Substitutions in a minibinder against an Actinomycetes glutaredoxin family protein

The binder covered a surface of an Actinomycetes glutaredoxin family protein where a helix, a strand and neighbouring loops presented charged and aromatic side chains. All structures and binding effects described here were computed, and none was measured.

Target sequence: MTDDRASRSEGDEAVTDPQGREHLVTLLTRAGCGACEGAKAELLALREEEPFRFEIVDVDEEASSRPGLRAEFGDRLPVVLVDGREHGYWEVDVERLRRDLRK

Starting binder, 91 residues: NLEQYPLPQQLIITRERRRALLRIKFVFFERHKAAKKRSPPDRRLMARSKRKMAILDIPIPRLRRQIKRLKRRIAAAIAAGELPASFAALQ

Structure prediction before any mutation:
């Protein structure tokens, strides 16, 4: 619960991640997307149980800096990426994601 | 016959094909969701919508893999000087 990244090395995560790294979960979103807000809430709730780095990316706001993102994913939002790879879209498969985060 | 087109056109066509199938799948996803929320749930419509989505889950990932292959071939053709560098924008 207390974030101690500043006071500790990455070795503190050895039990939950033998490789000493956290997965990056990216939620791709768009403004005015109710399903995206639902997916965000589910991922925030899961994060209370499972450690992962979490970023939320609005594909329209990032269109000029990352133009391929909207072209690749903009037709099926919300999209969940794990370590940059598509994990699912429209709904969060929480149990499958939990299992994949423990690898 | 897709292979008769230049590589950039193959990518555009394949992307549009996948996008069209995703639009169709989304219609059935929304129908399934609405049928589940009815009182009582409309189990017949739920099952039919799921079957339609399952049919589409065969070609959709195949098209994504084909898109990935086409993107690699275009990148290689640009590196080889066989396509103008401006086609990197299709990535």
């Amino acid at each position: 619960m207390t974030d101690d990244r500043a006071s500790r090395s990455e070795g503190d995560e050895a039990v939950t991640d033998p490789q000493g790294r956290e997965h990056l979960v990216t939620l791709l979103t768009r403004a005015g997307c109710g399903a995206c807000e639902g997916a965000k809430a589910e991922l925030l709730a899961l994060r209370e149980e499972e450690p992962f780095r979490f970023e939320i990316v609005d594909v329209d706001e990032e269109a000029s800096s990352r133009p391929g993102l909207r072209a690749e994913f903009g037709d099926r939002l919300p999209v969940v990426l794990v370590d940059g790879r598509e994990h699912g879209y429209w709904e969060v498969d929480v149990e499958r994601l939990r299992r994949d985060l423990r690898k | 016959n897709l292979e008769q087109y230049p590589l950039p056109q193959q990518l555009i066509i394949t992307r549009e094909r996948r996008r069209a199938l995703l639009r169709i799948k989304f219609v059935f996803f929304e129908r399934h969701k609405a049928a589940k929320k009815r009182s009582p749930p409309d189990r017949r419509l739920m099952a039919r919508s799921k079957r339609k989505m399952a049919i589409l889950d065969i070609p959709i990932p195949r098209l994504r893999r084909q898109i990935k292959r086409l993107k690699r071939r275009i990148a290689a053709a640009i590196a080889a000087g066989e396509l103008p560098a401006s086609f990197a924008a299709l990535q």

Initially, binder helix 1 made most of the contacts. Its Arg19 formed a salt bridge with target Asp75, while its Arg18 lay near the similarly charged target Arg76. Binder Leu22, Lys25, Phe26 and Phe29 followed a surface formed by target Arg76, Tyr89, Trp90 and Glu91. From helix 2, binder Arg64 paired with target Glu72. Each mutant was made from the running best, initially this binder, and compared with it.

1. Substituting arginine 19 to glutamine and leucine 22 to lysine gave a mutant that ranked far lower, and it was dropped. It could not be placed reliably on the target. Glutamine removed the charge that had paired with target Asp75, and lysine put a positive charge where leucine had rested against target Arg76 and Tyr89. Repulsion from Arg76 was plausible, but neither substitution was tested alone.

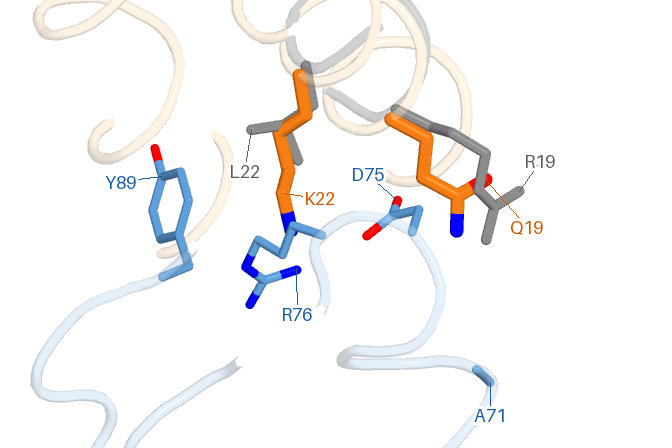
Leucine 22 to lysine and arginine 19 to glutamine, laid onto the earlier pose near target Asp75, Arg76 and Tyr89, with old side chains gray, new ones orange and target residues blue. Dashes in these pictures mark polar contacts in a single prediction; the description keeps to bonds found in a majority of the models.

2. With phenylalanine 26 to histidine, the mutant ranked higher and became the running best. Both rings lay against target Trp90, so the contacts did not explain the gain. The smaller, more polar histidine may have suited a partly exposed position.

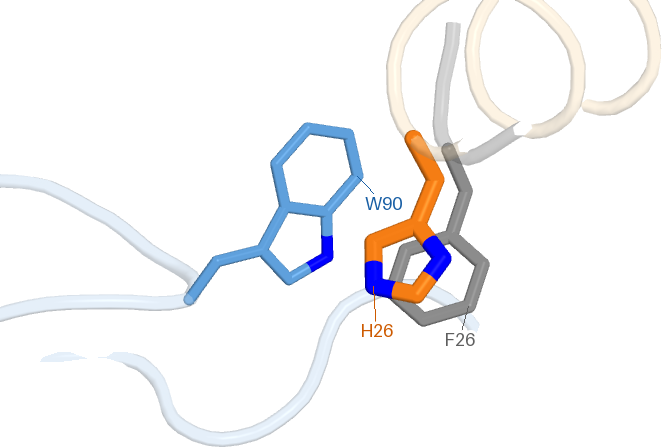
Phenylalanine 26 to histidine, with target Trp90.

3. The substitution of lysine 25 to threonine ranked far lower and was not kept. Lysine had hydrogen-bonded to target Tyr89 and lain along target Trp90, whereas the mutant had no dependable binding position. Threonine was probably too short for either role, and its branched side chain is also less suited to a helix.

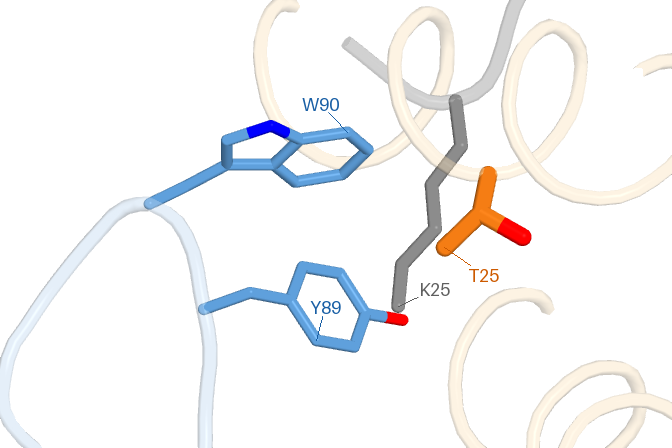
Lysine 25 to threonine, with target Tyr89 and Trp90.

4. Changing histidine 32 to tyrosine, in helix 1, lowered the rank, leaving the running best in place. Neither residue touched the target consistently. Binder Arg19 lost its packing against target Asp75, but the link to this distant substitution was unclear.

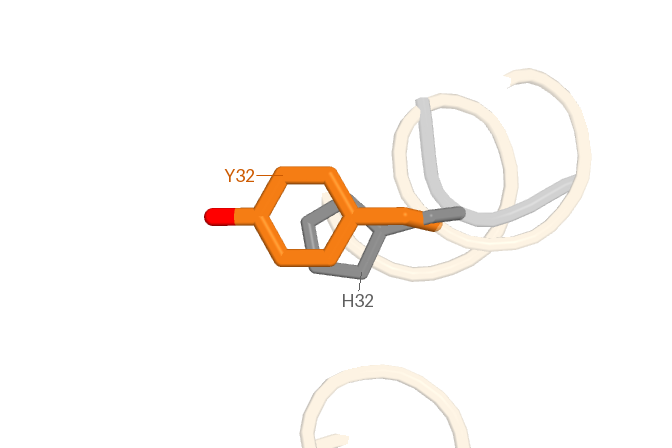
Histidine 32 to tyrosine, with no target residue close enough to draw.

5. The mutant carrying leucine 21 to alanine ranked about level and was not adopted. This helix 1 position made no lasting target contact with either residue, which probably explained why the smaller side chain was tolerated.

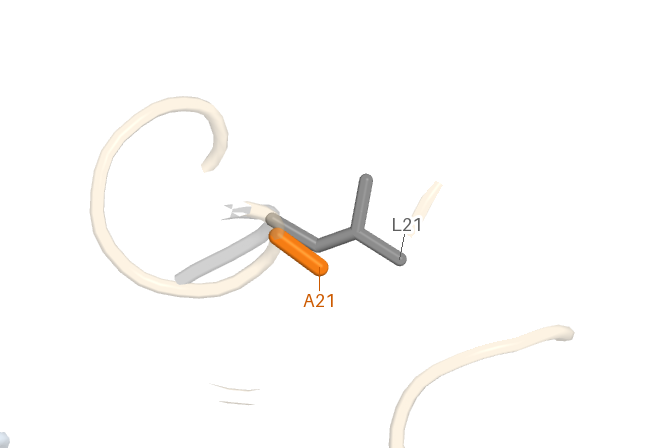
Leucine 21 to alanine, with no target residue within drawing range.

6. Together, arginine 15 to tyrosine and arginine 38 to lysine ranked higher, and both were carried forward. Arg15 had not engaged the target, but the tyrosine rested on target Ala71, extending the interface along helix 1. Loop position 38 stayed out of contact. Covering the alanine methyl group with a ring was the likelier cause, although the pair was not separated.

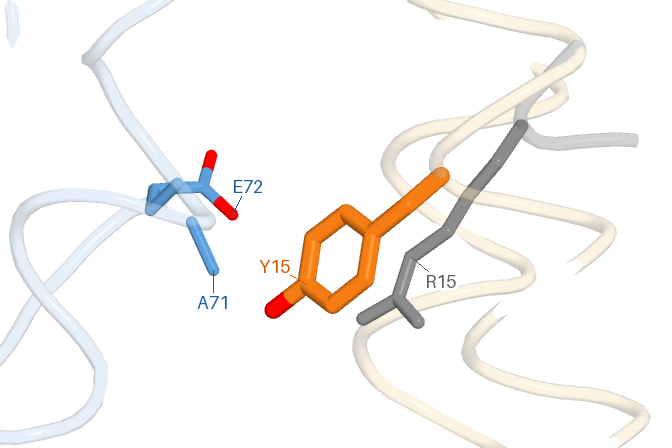
Arginine 15 to tyrosine, with target Ala71 and Glu72.

7. A mutant combining tyrosine 15 to phenylalanine with phenylalanine 29 to tyrosine ranked far lower and was set aside. Binder Phe15 touched target Ala71 and Glu72, and binder Tyr29 retained the packing with target Trp90 and Glu91 while adding a hydrogen bond to Glu91. However, binder Arg18 lost its salt bridge and backbone hydrogen bond with target Glu72, and binder Leu22 parted from Trp90. These losses may have outweighed the new contacts.

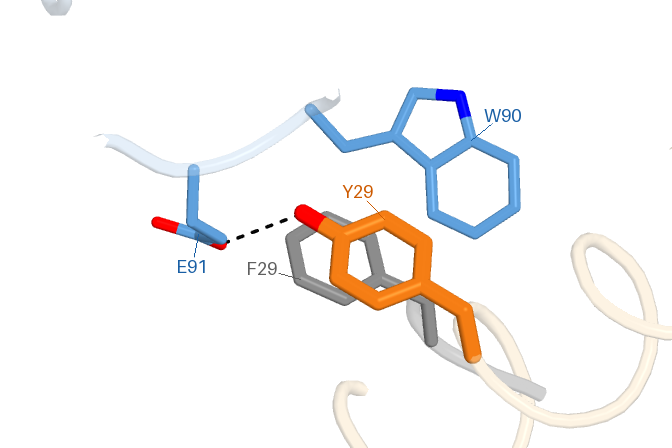
Phenylalanine 29 to tyrosine, with target Trp90 and Glu91.

8. Substituting glutamine 4 to lysine, glutamate 30 to methionine and proline 61 to asparagine raised the rank, giving a new running best. None of these positions, in a loop, helix 1 and helix 2 respectively, contacted the target steadily. Elsewhere, binder Tyr15 gained packing with target Glu72, binder Lys71 formed a salt bridge to that glutamate, and binder Ala89 in helix 3 made a hydrogen bond between its backbone and that of target Gly68. Removing a helical proline or adding net positive charge may have helped indirectly, but no single substitution could be credited.

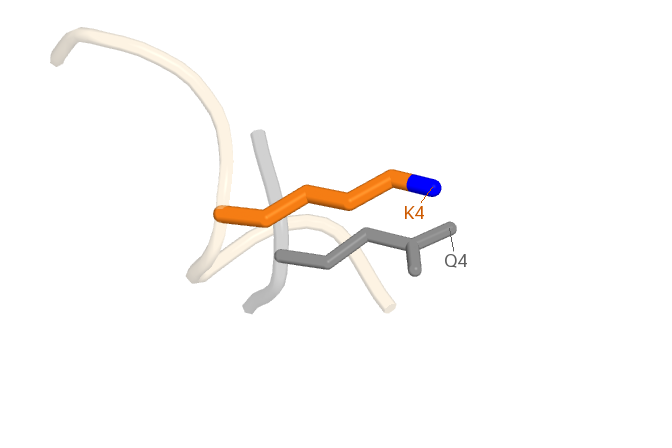
Glutamine 4 to lysine, with no target residue near enough to show.

9. On its own, arginine 19 to isoleucine ranked lower and was discarded. Isoleucine still touched target Asp75 but could not form the salt bridge. Binder Arg64 also lost its pairing with target Glu86 and moved away from target Arg76. Leaving these acids without replacement partners may have accounted for the drop.

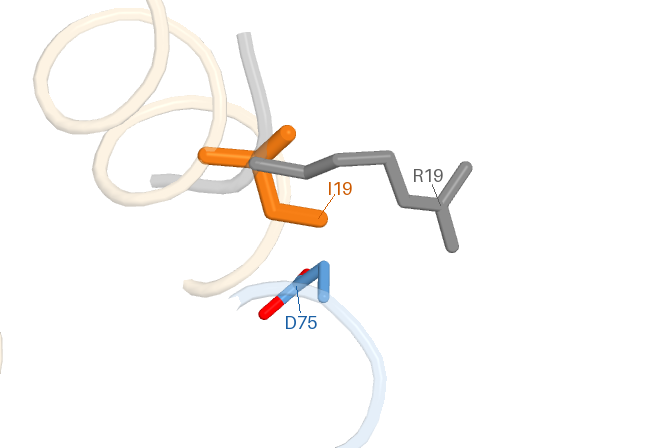
Arginine 19 to isoleucine, with target Asp75.

10. The double substitution of arginine 18 to phenylalanine and arginine 19 to phenylalanine ranked far lower and was not retained. The rings lay against target Arg76 and Asp75 respectively, but the arginines' bonds to target Glu72 and Asp75 vanished, as did the link from binder Ala89 to target Gly68. Nonpolar contact apparently could not replace charge pairing across this acidic patch.

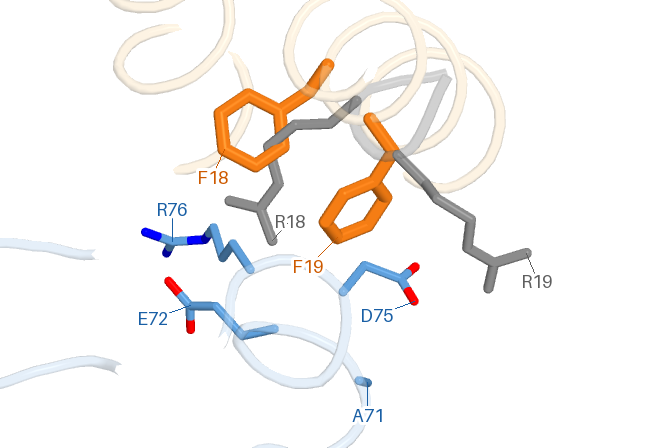
Arginine 18 to phenylalanine and arginine 19 to phenylalanine, with target Ala71, Glu72, Asp75 and Arg76.

11. When arginine 18 to isoleucine was tested alone, the mutant ranked lower, and arginine stayed. Isoleucine made no persistent target contact, whereas arginine had reached both the carboxylate and the backbone of target Glu72. Those bonds seemed to be worth more than any repulsion from nearby target Arg76.

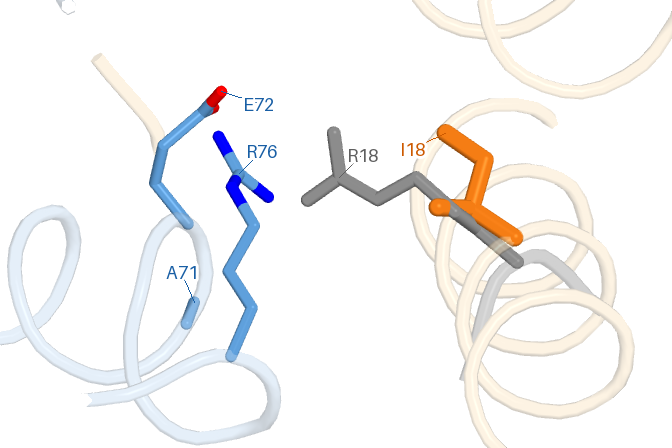
Arginine 18 to isoleucine, with target Ala71, Glu72 and Arg76.

12. Pairing tyrosine 15 to arginine with phenylalanine 29 to tyrosine produced a far lower rank, and neither was kept. Binder Arg15 exchanged the tyrosine's hydrogen bond to target Glu72 for a salt bridge and left target Ala71. Binder Arg18 switched from Glu72 to target Glu86, binder Arg19 reached the Ala71 backbone, and binder Tyr29 again bonded to target Glu91. As in mutant 7, Tyr29 accompanied the separation of Arg18 from Glu72, but position 15 had changed both times, so the cause remained uncertain.

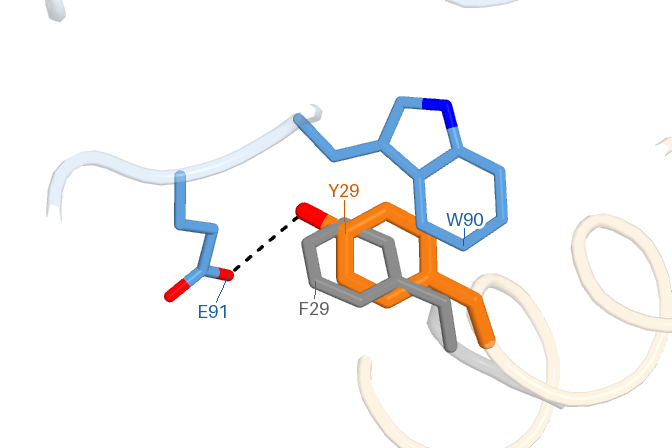
Phenylalanine 29 to tyrosine, beside target Trp90 and Glu91.

13. The rank was essentially unchanged by arginine 19 to tyrosine with alanine 89 to methionine, and the running best stood. Binder Tyr19 touched target Asp75 without a salt bridge, but binder Arg18 took over that pairing and binder Leu22 also reached Asp75. Binder Met89 kept the backbone bond to target Gly68 and added contact with target Pro67. These gains may have offset the loss of Arg19.

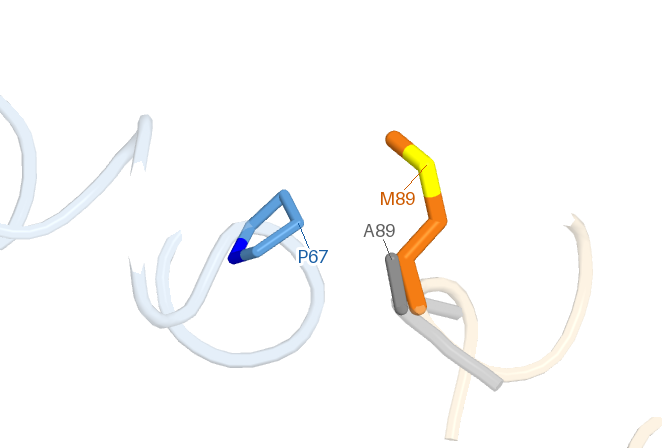
Alanine 89 to methionine, with target Pro67.

14. The combination of arginine 19 to lysine, lysine 71 to glutamine and leucine 90 to histidine ranked lower and was dropped. Despite its charge, binder Lys19 touched target Asp75 without forming a salt bridge. Binder Gln71 lost the lysine's pairing with target Glu72, and binder Ala89 released target Gly68. Binder position 90, in helix 3, remained out of contact. The lost charge pairs offered a likely explanation, though their separate effects were unknown.

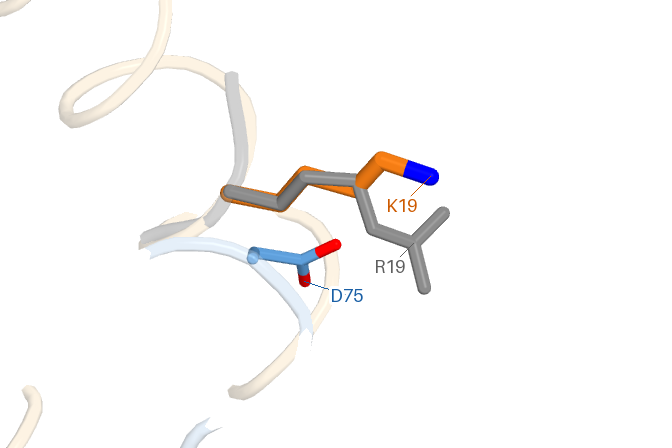
Arginine 19 to lysine, with target Asp75.

15. With tyrosine 15 to glutamine, histidine 26 to methionine and lysine 71 to aspartate, the mutant ranked far lower and was not pursued. The binder shifted on the target. Its Met26 still met target Trp90, but its Gln15 and Asp71 only grazed the surface. Binder Lys71 and Arg18 no longer supplied salt bridges to target Glu72, and the bond to target Gly68 disappeared. New contacts from binder Arg18, Leu22 and Arg64 apparently did not compensate. Both the missing ring and an added acid near Glu72 may have contributed.

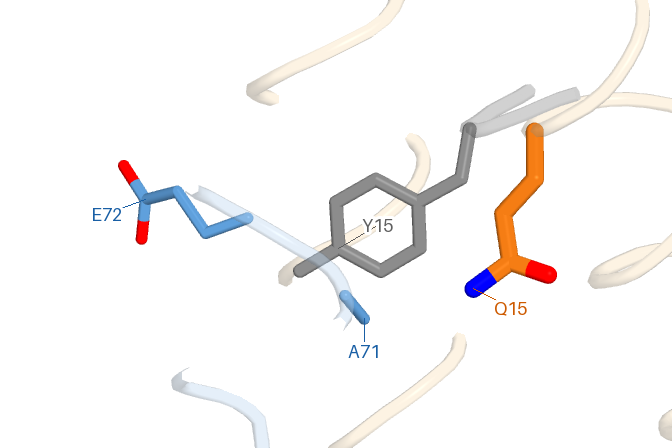
Tyrosine 15 to glutamine, with target Ala71 and Glu72.

16. The single substitution of tyrosine 15 to alanine ranked far lower, so tyrosine remained. Alanine reached neither target Ala71 nor Glu72. Binder Arg18 and Ala89 also lost their hydrogen bonds to the target backbone, and binder Leu22 left target Trp90. This suggested that the tyrosine steadied the interface well beyond its own contacts.

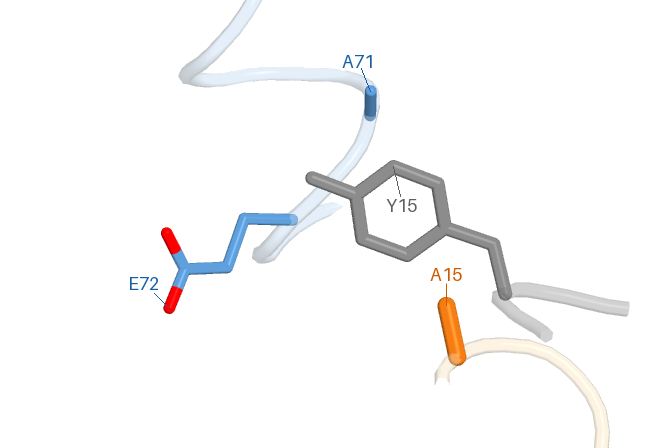
Tyrosine 15 to alanine, with target Ala71 and Glu72.

17. Substituting arginine 19 to glutamate and glutamine 91 to aspartate left the rank about the same, and neither was adopted. Binder Glu19 still touched target Asp75, and as in mutant 13, binder Arg18 took over the salt bridge while binder Leu22 joined the contact. At the binder's end, where glutamine had only brushed target Gly68, Asp91 hydrogen-bonded to its backbone, although binder Ala89 lost its own bond there. These exchanges may have made the charge reversal tolerable.

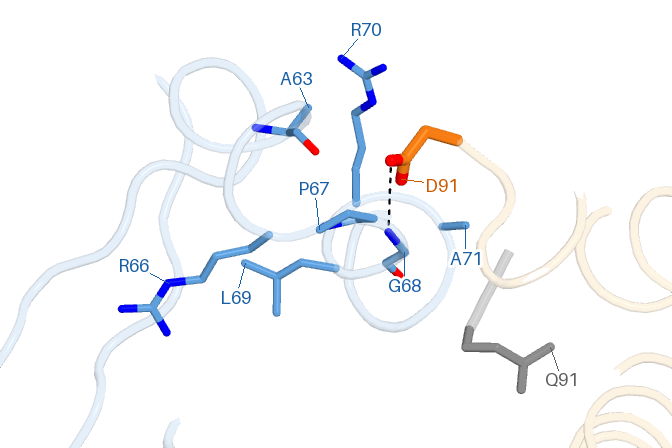
Glutamine 91 to aspartate, with the old binder laid onto the new pose near target Pro67, Gly68 and Leu69.

18. The mutant with tyrosine 15 to lysine ranked far lower and was not kept. Although its charge complemented target Glu72, lysine made no stable contact in place of the tyrosine's packing and hydrogen bond. Binder Arg18 lost its bonds to Glu72, and binder Ala89 its bond to target Gly68. Length and positive charge therefore seemed poor replacements for the phenolic ring.

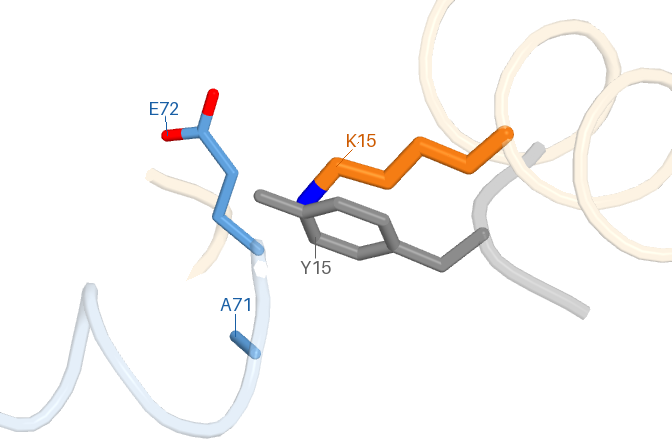
Tyrosine 15 to lysine, with target Ala71 and Glu72.

The best design overall was mutant 8, which also carried the substitutions of mutants 2 and 6. It ranked far higher than the starting binder, and its interface was predicted with confidence.

Final sequence: NLEKYPLPQQLIITYERRRALLRIKHVFFMRHKAAKKKSPPDRRLMARSKRKMAILDIPINRLRRQIKRLKRRIAAAIAAGELPASFAALQ

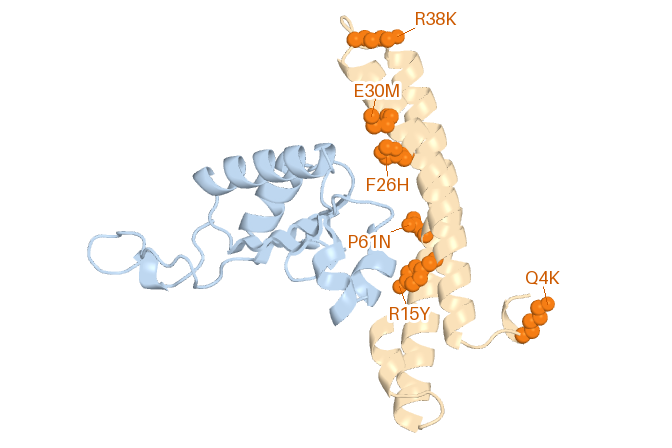
The whole final complex, with the target pale blue, the binder pale orange and side chains that differ from the start as orange spheres.

Around target Ala71, Glu72 and Asp75, the predictions favored a ring flanked by positive charges. They preferred tyrosine at binder position 15, covering Ala71 and hydrogen-bonding to Glu72, with binder Arg18 and Lys71 pairing with that glutamate. Arginine suited binder position 19, opposite Asp75, but could be replaced without loss in double mutants where Arg18 took over. Binder Arg64 paired with target Glu86, and the backbone of binder Ala89 met target Gly68.

Along target Tyr89 and Trp90, the predictions favored leucine at binder position 22, a long hydrogen-bonding lysine at 25, histidine at 26 and phenylalanine at 29. They argued against removing the Tyr15 ring, shortening Lys25 or making Arg18 nonpolar. Lysine at binder position 22, tyrosine at 29 and aspartate at 71 also warranted caution, although each was seen only alongside other substitutions.